The target is a methyltransferase type 11 domain-containing protein, possibly shown here as a single domain, and the binder is a nanobody.

Target sequence: MDLSHYRASSAERERAGSLLSLIPAAGKLALDIGARDGHFSLLLAERFDRVIALDLTLPRISHPRVECVAGNAAALPYEDNAIDLVFCAEVLEHIPPPLLSRVCGELERVCRGTLVIGVPYKQDLRFGRTTCYTCRQTNPPWGHVNSFDEQRLAQLFPLCSVRTVAFAGQTTERTNALSAWLMDRAGNPYGTYVQEEPCVHCGSKLLPPPERSIAQKVLTRLAFWTRRFSDSSRPRGNWIHMAFSKAGAPPPQNREAMAHSTNGQIPGVLQ

Starting nanobody: DVQLVESGGGLVQPGGSLRLSCAASESPLSRYEMAWYRQGPGEQRELVAVIDVFGKTKYADSVKGRFTISRDNAKNMVYLLMSNLRPEDTAVYYCNRYGYEPWGQGTQVTVSS

Predicted structure:
Amino acid sequence: MDLSHYRASSAERERAGSLLSLIPAAGKLALDIGARDGHFSLLLAERFDRVIALDLTLPRISHPRVECVAGNAAALPYEDNAIDLVFCAEVLEHIPPPLLSRVCGELERVCRGTLVIGVPYKQDLRFGRTTCYTCRQTNPPWGHVNSFDEQRLAQLFPLCSVRTVAFAGQTTERTNALSAWLMDRAGNPYGTYVQEEPCVHCGSKLLPPPERSIAQKVLTRLAFWTRRFSDSSRPRGNWIHMAFSKAGAPPPQNREAMAHSTNGQIPGVLQ
Amino acid sequence: DVQLVESGGGLVQPGGSLRLSCAASESPLSRYEMAWYRQGPGEQRELVAVIDVFGKTKYADSVKGRFTISRDNAKNMVYLLMSNLRPEDTAVYYCNRYGYEPWGQGTQVTVSS
């Protein structure tokens, strides 16, 4: 999948900058879960001696510090506490719910130091649904099957402390059960049909929606009108990024700490 | 950058109590793991207590059971309640984001009979 246009947008630059602010300035070994085109693997290689770029499909990244691995995050082939940085952005929202705890357990198990997670923040999975016109079932936006907040993410990594919570982007998206139901009955004409992810039910590529009938036009107008009854408490950020520390790990050093390290020994770990 | 102001230090007798405060003016502390450190005369700065974003706490062995770190996210404050103070607790106390520099001025705690 070519992500070059997505990578150039101002929203993507903000998201990437937020994630990069959470990683250590230097280290020996990083693991990039869901590496895909290797965008973050290359960025991590600027700071780490080695980067493992892991995805279900073998990544194709040419860099002397990057090792590409085809693998499943539910069964990582690494020892406990082997990895200094585990980086997992835009992955957990796609993990089937029965596997989510197992995947998170593996990320935590292999991590020795820092774990960085990036996902959509409090995403309402009823907004932007598609209808699969092959099997006629509804699908969540972008193939996202999980929605996360700070508490849910913290509970998935109980052996870690939460070092930082950061947000990127903004969203004004809102909906409610009635509006989403009306939109489903209208065939979800405004859903995320440009997504690469297939129908979660039958596996077919999602086709563009057909032209709306008069009845569907009325339903979409009612669905937009009923959005006025949505809960007005909206999260401010579009993405949430969290940095975790594995128990017993020293804190990551910032750039100014490197300038002071010749003299100072700051005790970094409490048991 | 975040500016942190420590306060609440002073002179206290052994066995006494003090509550230190840490205030930030421009950045929400609620997003960060926060720590108290101390530096005694002629000593290196040492980590005393840590509180993560969700209120999970850890303490140095020398202060366990006597010190309590807490946070009030509504007031954007972090506190260190020090009880049963000992002469060896005499130090300048610093509040910071865990693992970050630069340091503030700190607040002096002196425990003396």

Numbering runs sequentially along each chain, not by an antibody scheme, so any position above 113 belongs to the target. All structures and binding outcomes were predicted by computer, and none was measured.

The site centred on the target strand around S161–V165, flanked by a helix carrying E150, Q151 and A154 and by the C-terminal tail. The starting nanobody paired its backbone with that strand through R31 and E33 of CDR1 and V53 of CDR2. Its F54 lay against the helix, while CDR3 reached the tail. This design was the first template, meaning the best design so far, from which each candidate was made and against which it was judged.

## Candidate 1

Y32H+V53F+R97S+Y98L on the target: probable severe impairment. No reliable pose emerged. In the template, Y32 rested on target T164, V53 fitted against V162 and V165, and Y98 hydrogen-bonded to R163 and G268; R97 had no steady contact. Phenylalanine may have crowded the strand, and leucine lacks tyrosine's hydroxyl.

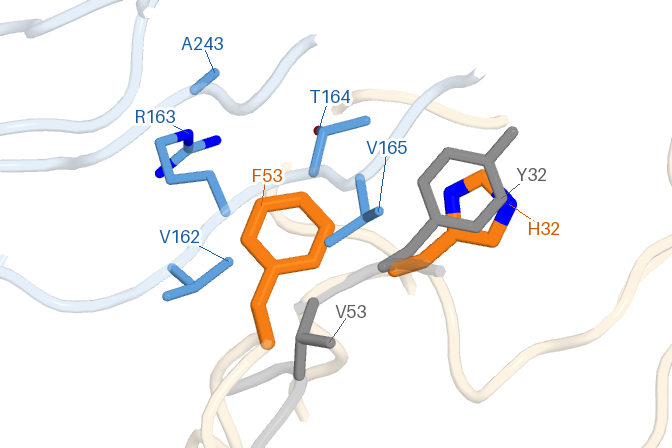
V53F and Y32H overlaid on the template's pose near target V162–V165, with old side chains gray, new ones orange and target residues blue. In every panel, a dashed line is a polar contact in that particular model; the description keeps to bonds found in a majority of the models.

## Candidate 2

For Y32F+D52E+K56N, predicted binding deteriorated sharply, leaving no dependable pose. K56 had only grazed the target, but D52 had hydrogen-bonded to the backbone of target V162. Such bonds depend on reach, so even glutamate's extra methylene may have mattered, as may the hydroxyl lost from Y32.

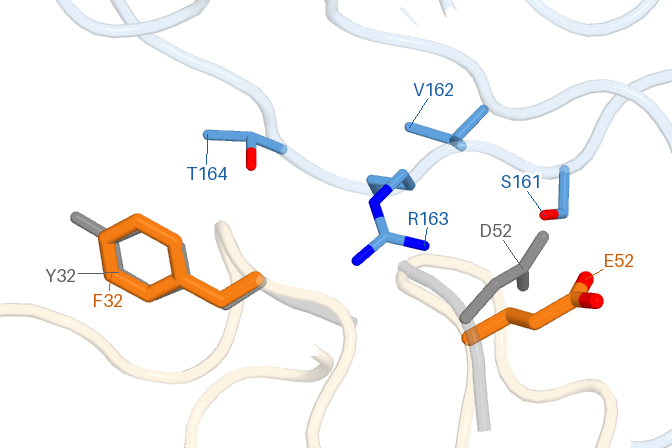
Y32F and D52E beside target S161–T164.

## Candidate 3

Under F54P+Y98E+P102I, interaction was predicted to be strongly disfavoured, and the complex could not be placed with confidence. Proline could have distorted the CDR2 turn facing the target helix, while glutamate removed the ring that had lain on target P251. P102 had made no lasting contact.

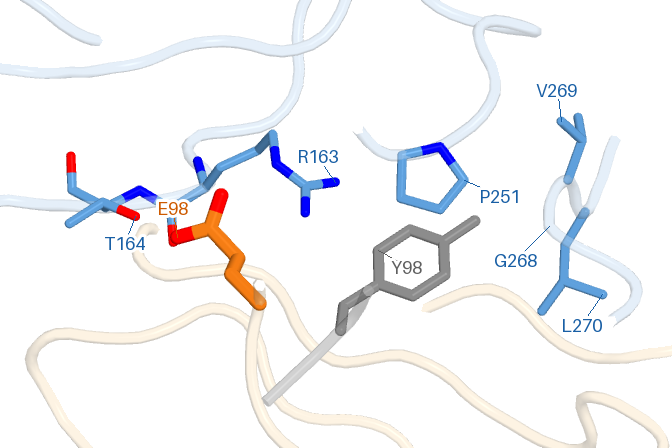
Y98E overlaid on the template's pose near target R163, P251 and G268.

## Candidate 4

P28D+E33A+D52E+K58I gave a probable impairment. A33 kept the backbone bond to target R163 but lost the salt bridge. E52 bonded to S161 instead of the V162 backbone, I58 left L270, and position 28 stayed out of contact. The pose shifted and V53 lost its backbone bond to V162, which new contacts from Y100 to R163 and T164 apparently did not offset.

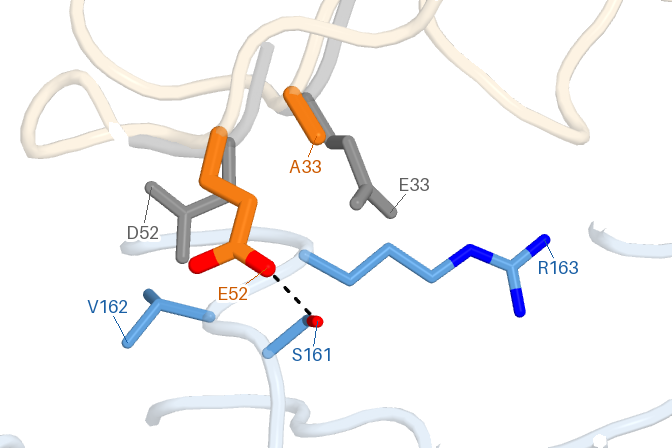
E33A and D52E against target S161, V162 and R163.

## Candidate 5

With Y32D+D52W+V53D+Y98F, binding probably deteriorated severely, and no credible pose remained. Aspartate at 53 put a charge where valine had met target V162 and V165, and tryptophan replaced a compact hydrogen-bonding group beside the strand. Either could have been costly, as could the two tyrosine replacements.

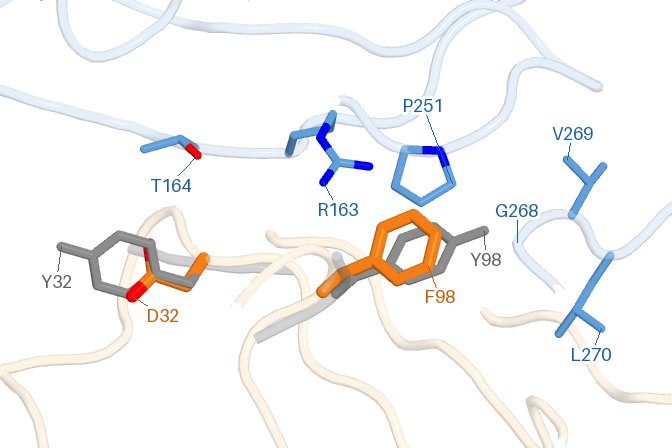
Y98F and Y32D overlaid on the template's pose near target R163, T164 and G268.

## Candidate 6

Y32S+Y98F+E101L was predicted to disfavour the interaction heavily, again without a trustworthy pose. Serine offered little to cover target T164, and phenylalanine could not supply the hydroxyl that presumably bonded to the G268 backbone. The effect of leucine, where E101 had touched target A257, could not be separated from these.

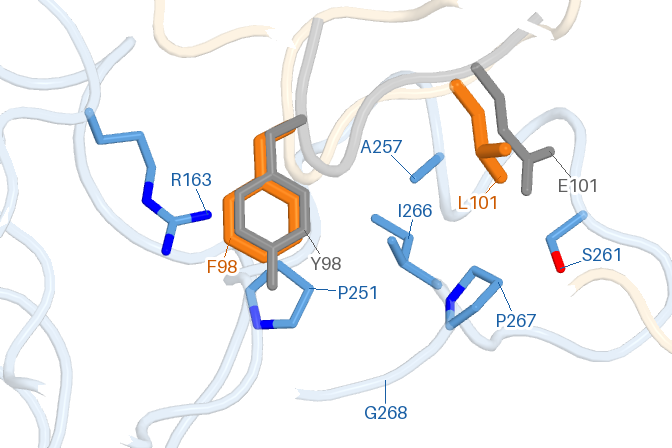
Y98F and E101L near target R163, A257 and G268.

## Candidate 7

V50I+D52E+Y59F+G99R: probable large impairment. The pose became uncertain. V50 had rested on target L270, while Y59 and G99 only brushed the tail. Besides lengthening D52 again, this set put a bulky cation in CDR3, plausibly too near target R163.

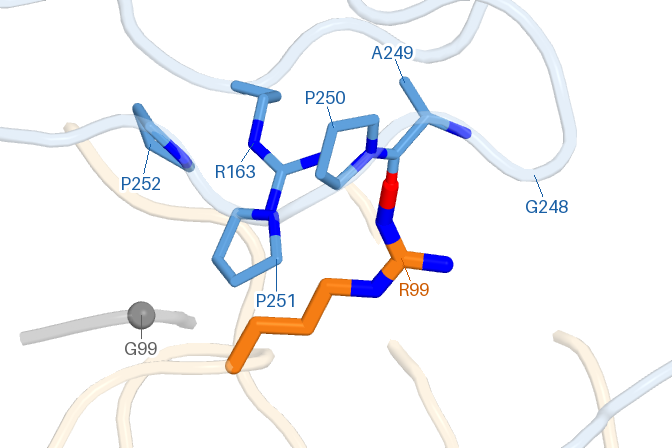
G99R near target R163 and G248–P252.

## Candidate 8

For Y32W+D52N+Y98K, expected binding fell steeply, with no settled pose. Asparagine kept the size of D52 but not its charge, tryptophan added bulk at target T164, and lysine brought positive charge toward R163. Any of them might have disturbed the pairing with the strand.

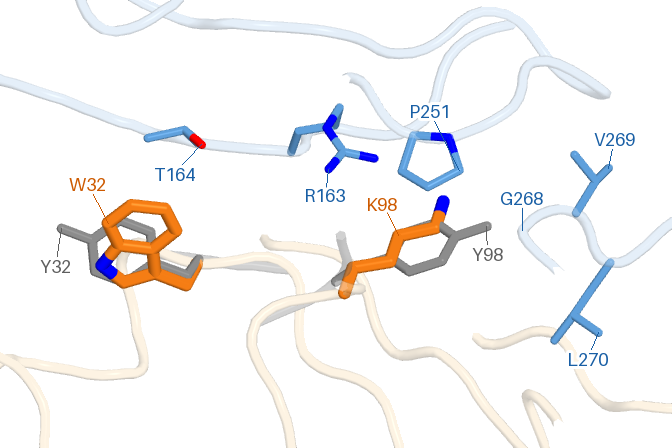
Y98K and Y32W overlaid on the template's pose near target R163, T164 and P251.

## Candidate 9

Under E33M+Y59T+Y100H+E101Y, interaction was predicted to be favoured, and this became the template. M33 gave up the salt bridge to target R163 but kept the backbone bond and lay along S161 and R163. H100 hydrogen-bonded to target E256, and Y101 packed against E256, H260 and I266, while T59 remained marginal.

The binder's G99 also gained a backbone bond to N254, and W103 met E256 and H260. Broader coverage of the tail, with an acid removed from near E256, probably contributed.

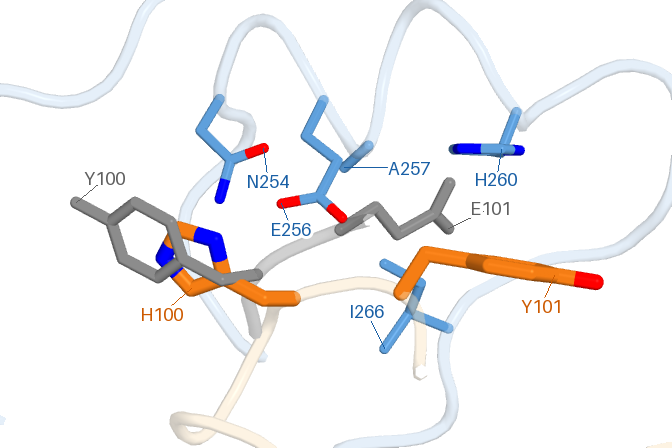
E101Y and Y100H among target N254, E256, H260 and I266.

## Candidate 10

V50L+V53A+Y98W+G99R brought a probable major impairment and no reliable pose. Alanine offered less surface to target V162 and V165, and leucine reshaped the contact with L270. Tryptophan may not have fitted where Y98 now bonded to the backbones of A249 and G268, and arginine may have upset G99's bond to N254.

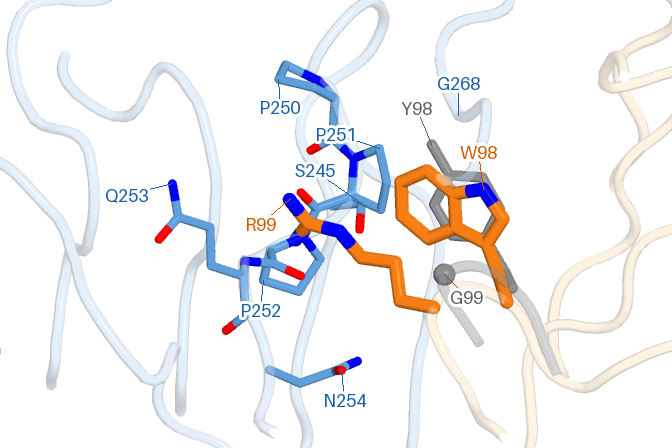
Y98W and G99R overlaid on the template's pose near target P250–N254 and G268.

## Candidate 11

For Y32W+V50I+D52Y+G99S, binding probably deteriorated greatly, and no convincing complex formed in the model. Larger aromatics replaced Y32 at target T164 and D52 at S161 and V162. Crowding along the strand seemed a likely cause, though the smaller changes facing L270 and N254 could not be excluded.

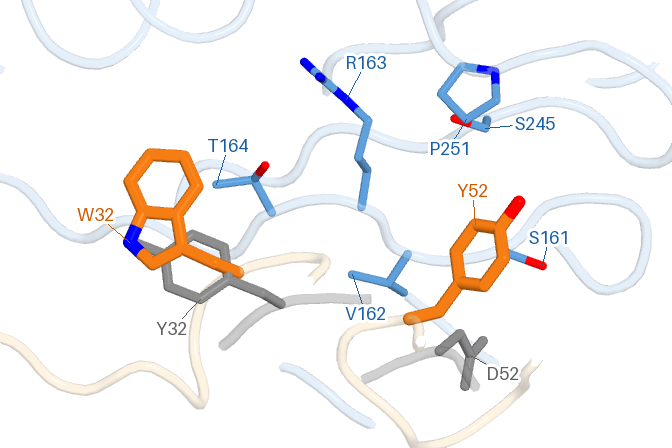
D52Y and Y32W beside target S161–T164.

## Candidate 12

Under R31K+Y32E+F54L+Y98F, predicted interaction was strongly disfavoured. K31 and E32 only skimmed target R163, losing the backbone bond to V165 and the packing on F167 and T164. L54 kept E150 and V162 but lost Q151 and A154, and F98 retained P251 without tyrosine's hydrogen bonds. The binder's G99 and W103 also released the tail, so the interface thinned throughout.

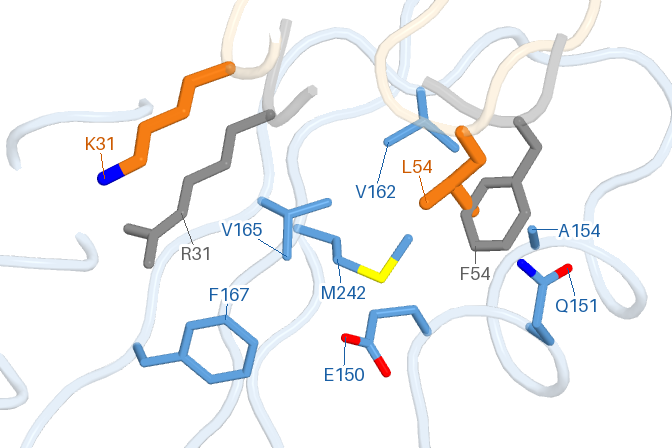
F54L and R31K near target E150, Q151, A154, V162, V165 and F167.

## Candidate 13

F54V+K58A+G99D on the target: probable improvement, making this the new template. V54 kept phenylalanine's partners on the helix and V162, and A58 still touched L270, though not Q271. D99 traded the bond to N254 for a salt bridge with target R163, restoring an acidic partner for that arginine.

The pose shifted. Framework Y37 moved from target P267 to T262, R45 and L47 formed backbone bonds with N263, and the L47–L270 and Y98–P251 contacts lapsed. The salt bridge and framework bonds plausibly drove the gain, but no substitution was tested alone.

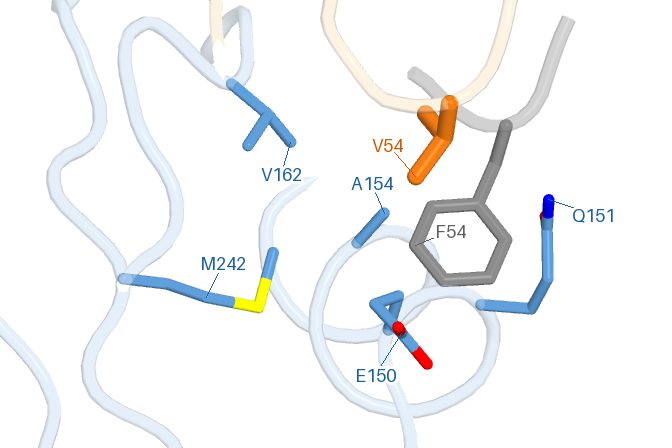
F54V against target E150, Q151, A154 and V162.

## Candidate 14

For D52M+K56M+Y98F, modelled binding deteriorated drastically, and the pose was no longer secure. Each substitution removed a polar group. D52 had bonded to the target V162 backbone, K56 had lain along L270 and Q271, and Y98 had bonded to the I266 backbone. Nonpolar surface apparently could not stand in for those interactions.

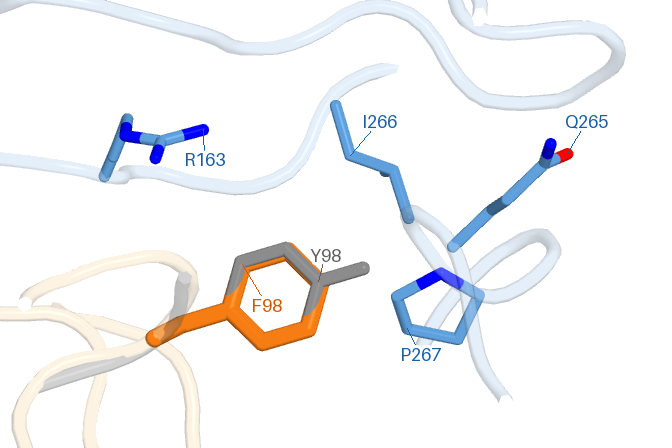
Y98F overlaid on the template's pose near target R163 and Q265–P267.

## Candidate 15

A58L+D99R+Y101S was predicted to be heavily disfavoured. R99 reached target P251 but replaced the salt bridge with a like charge beside R163, a probable source of repulsion. L58 met V269 instead of L270, and S101 exchanged packing on H260 for a hydrogen bond. The pose moved, and the framework lost T262 and N263.

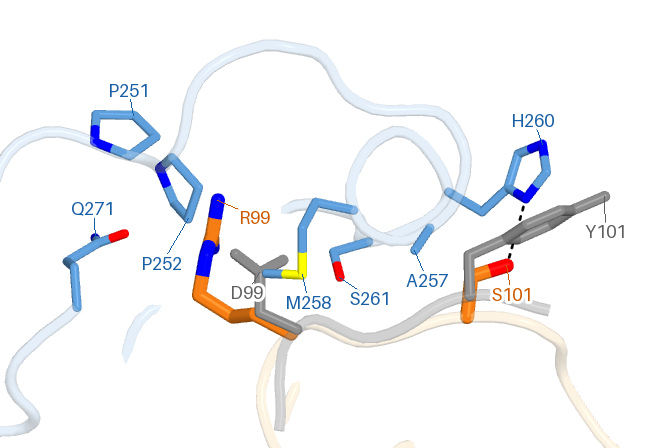
D99R and Y101S near target P251, P252 and H260.

## Candidate 16

M33S+D52Q+A58K: probable severe impairment, without a dependable pose. Serine removed most of the side chain lying along target S161 and R163, and glutamine altered the reach and charge of the group bonding to V162. Lysine, accommodated at 58 earlier, may have suited the shifted pose less well.

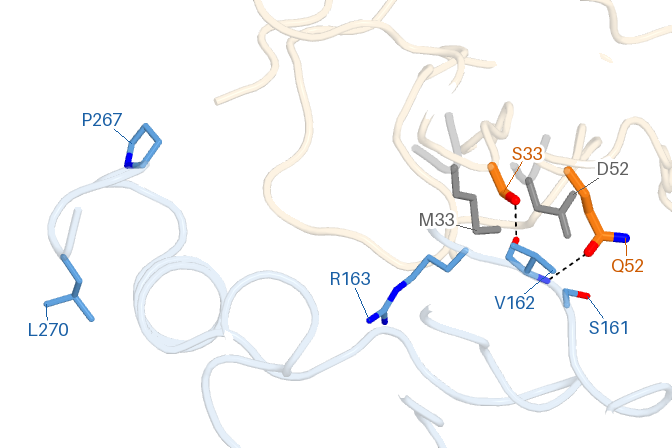
M33S and D52Q near target S161–R163 and L270.

## What the target wants

The best design was candidate 13, carrying E33M+F54V+K58A+Y59T+G99D+Y100H+E101Y. Its modelled interface was confident, and its predicted binding was far better than at the start.

Final nanobody: DVQLVESGGGLVQPGGSLRLSCAASESPLSRYMMAWYRQGPGEQRELVAVIDVVGKTATADSVKGRFTISRDNAKNMVYLLMSNLRPEDTAVYYCNRYDHYPWGQGTQVTVSS

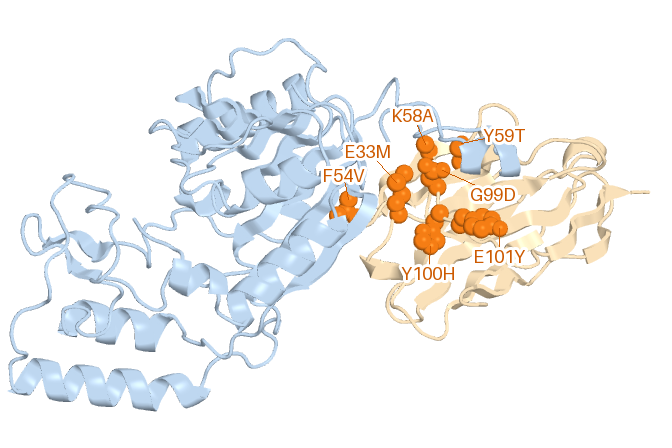
The whole final complex, with the target pale blue, the binder pale orange and side chains that differ from the start as orange spheres.

The predictions favoured backbone pairing with the target's V162–V165 strand through binder positions 31, 33 and 53, supported by tyrosine at 32, a short aspartate at 52 and valine at 53. Target R163 was best served by methionine alongside it at 33 and aspartate at 99, while valine at 54 sufficed for the helix. On the tail, they favoured tyrosines at 98 and 101 against I266 and H260, compact residues at 50 and 58 against L270, and framework contacts from 37, 45 and 47 to T262 and N263.

They argued against positive charge near R163, bulk or charge at 53, and replacing Y32, D52 or Y98, even conservatively. Every candidate that altered one of those three fared worse, although each carried other substitutions too, so these preferences remain inferences.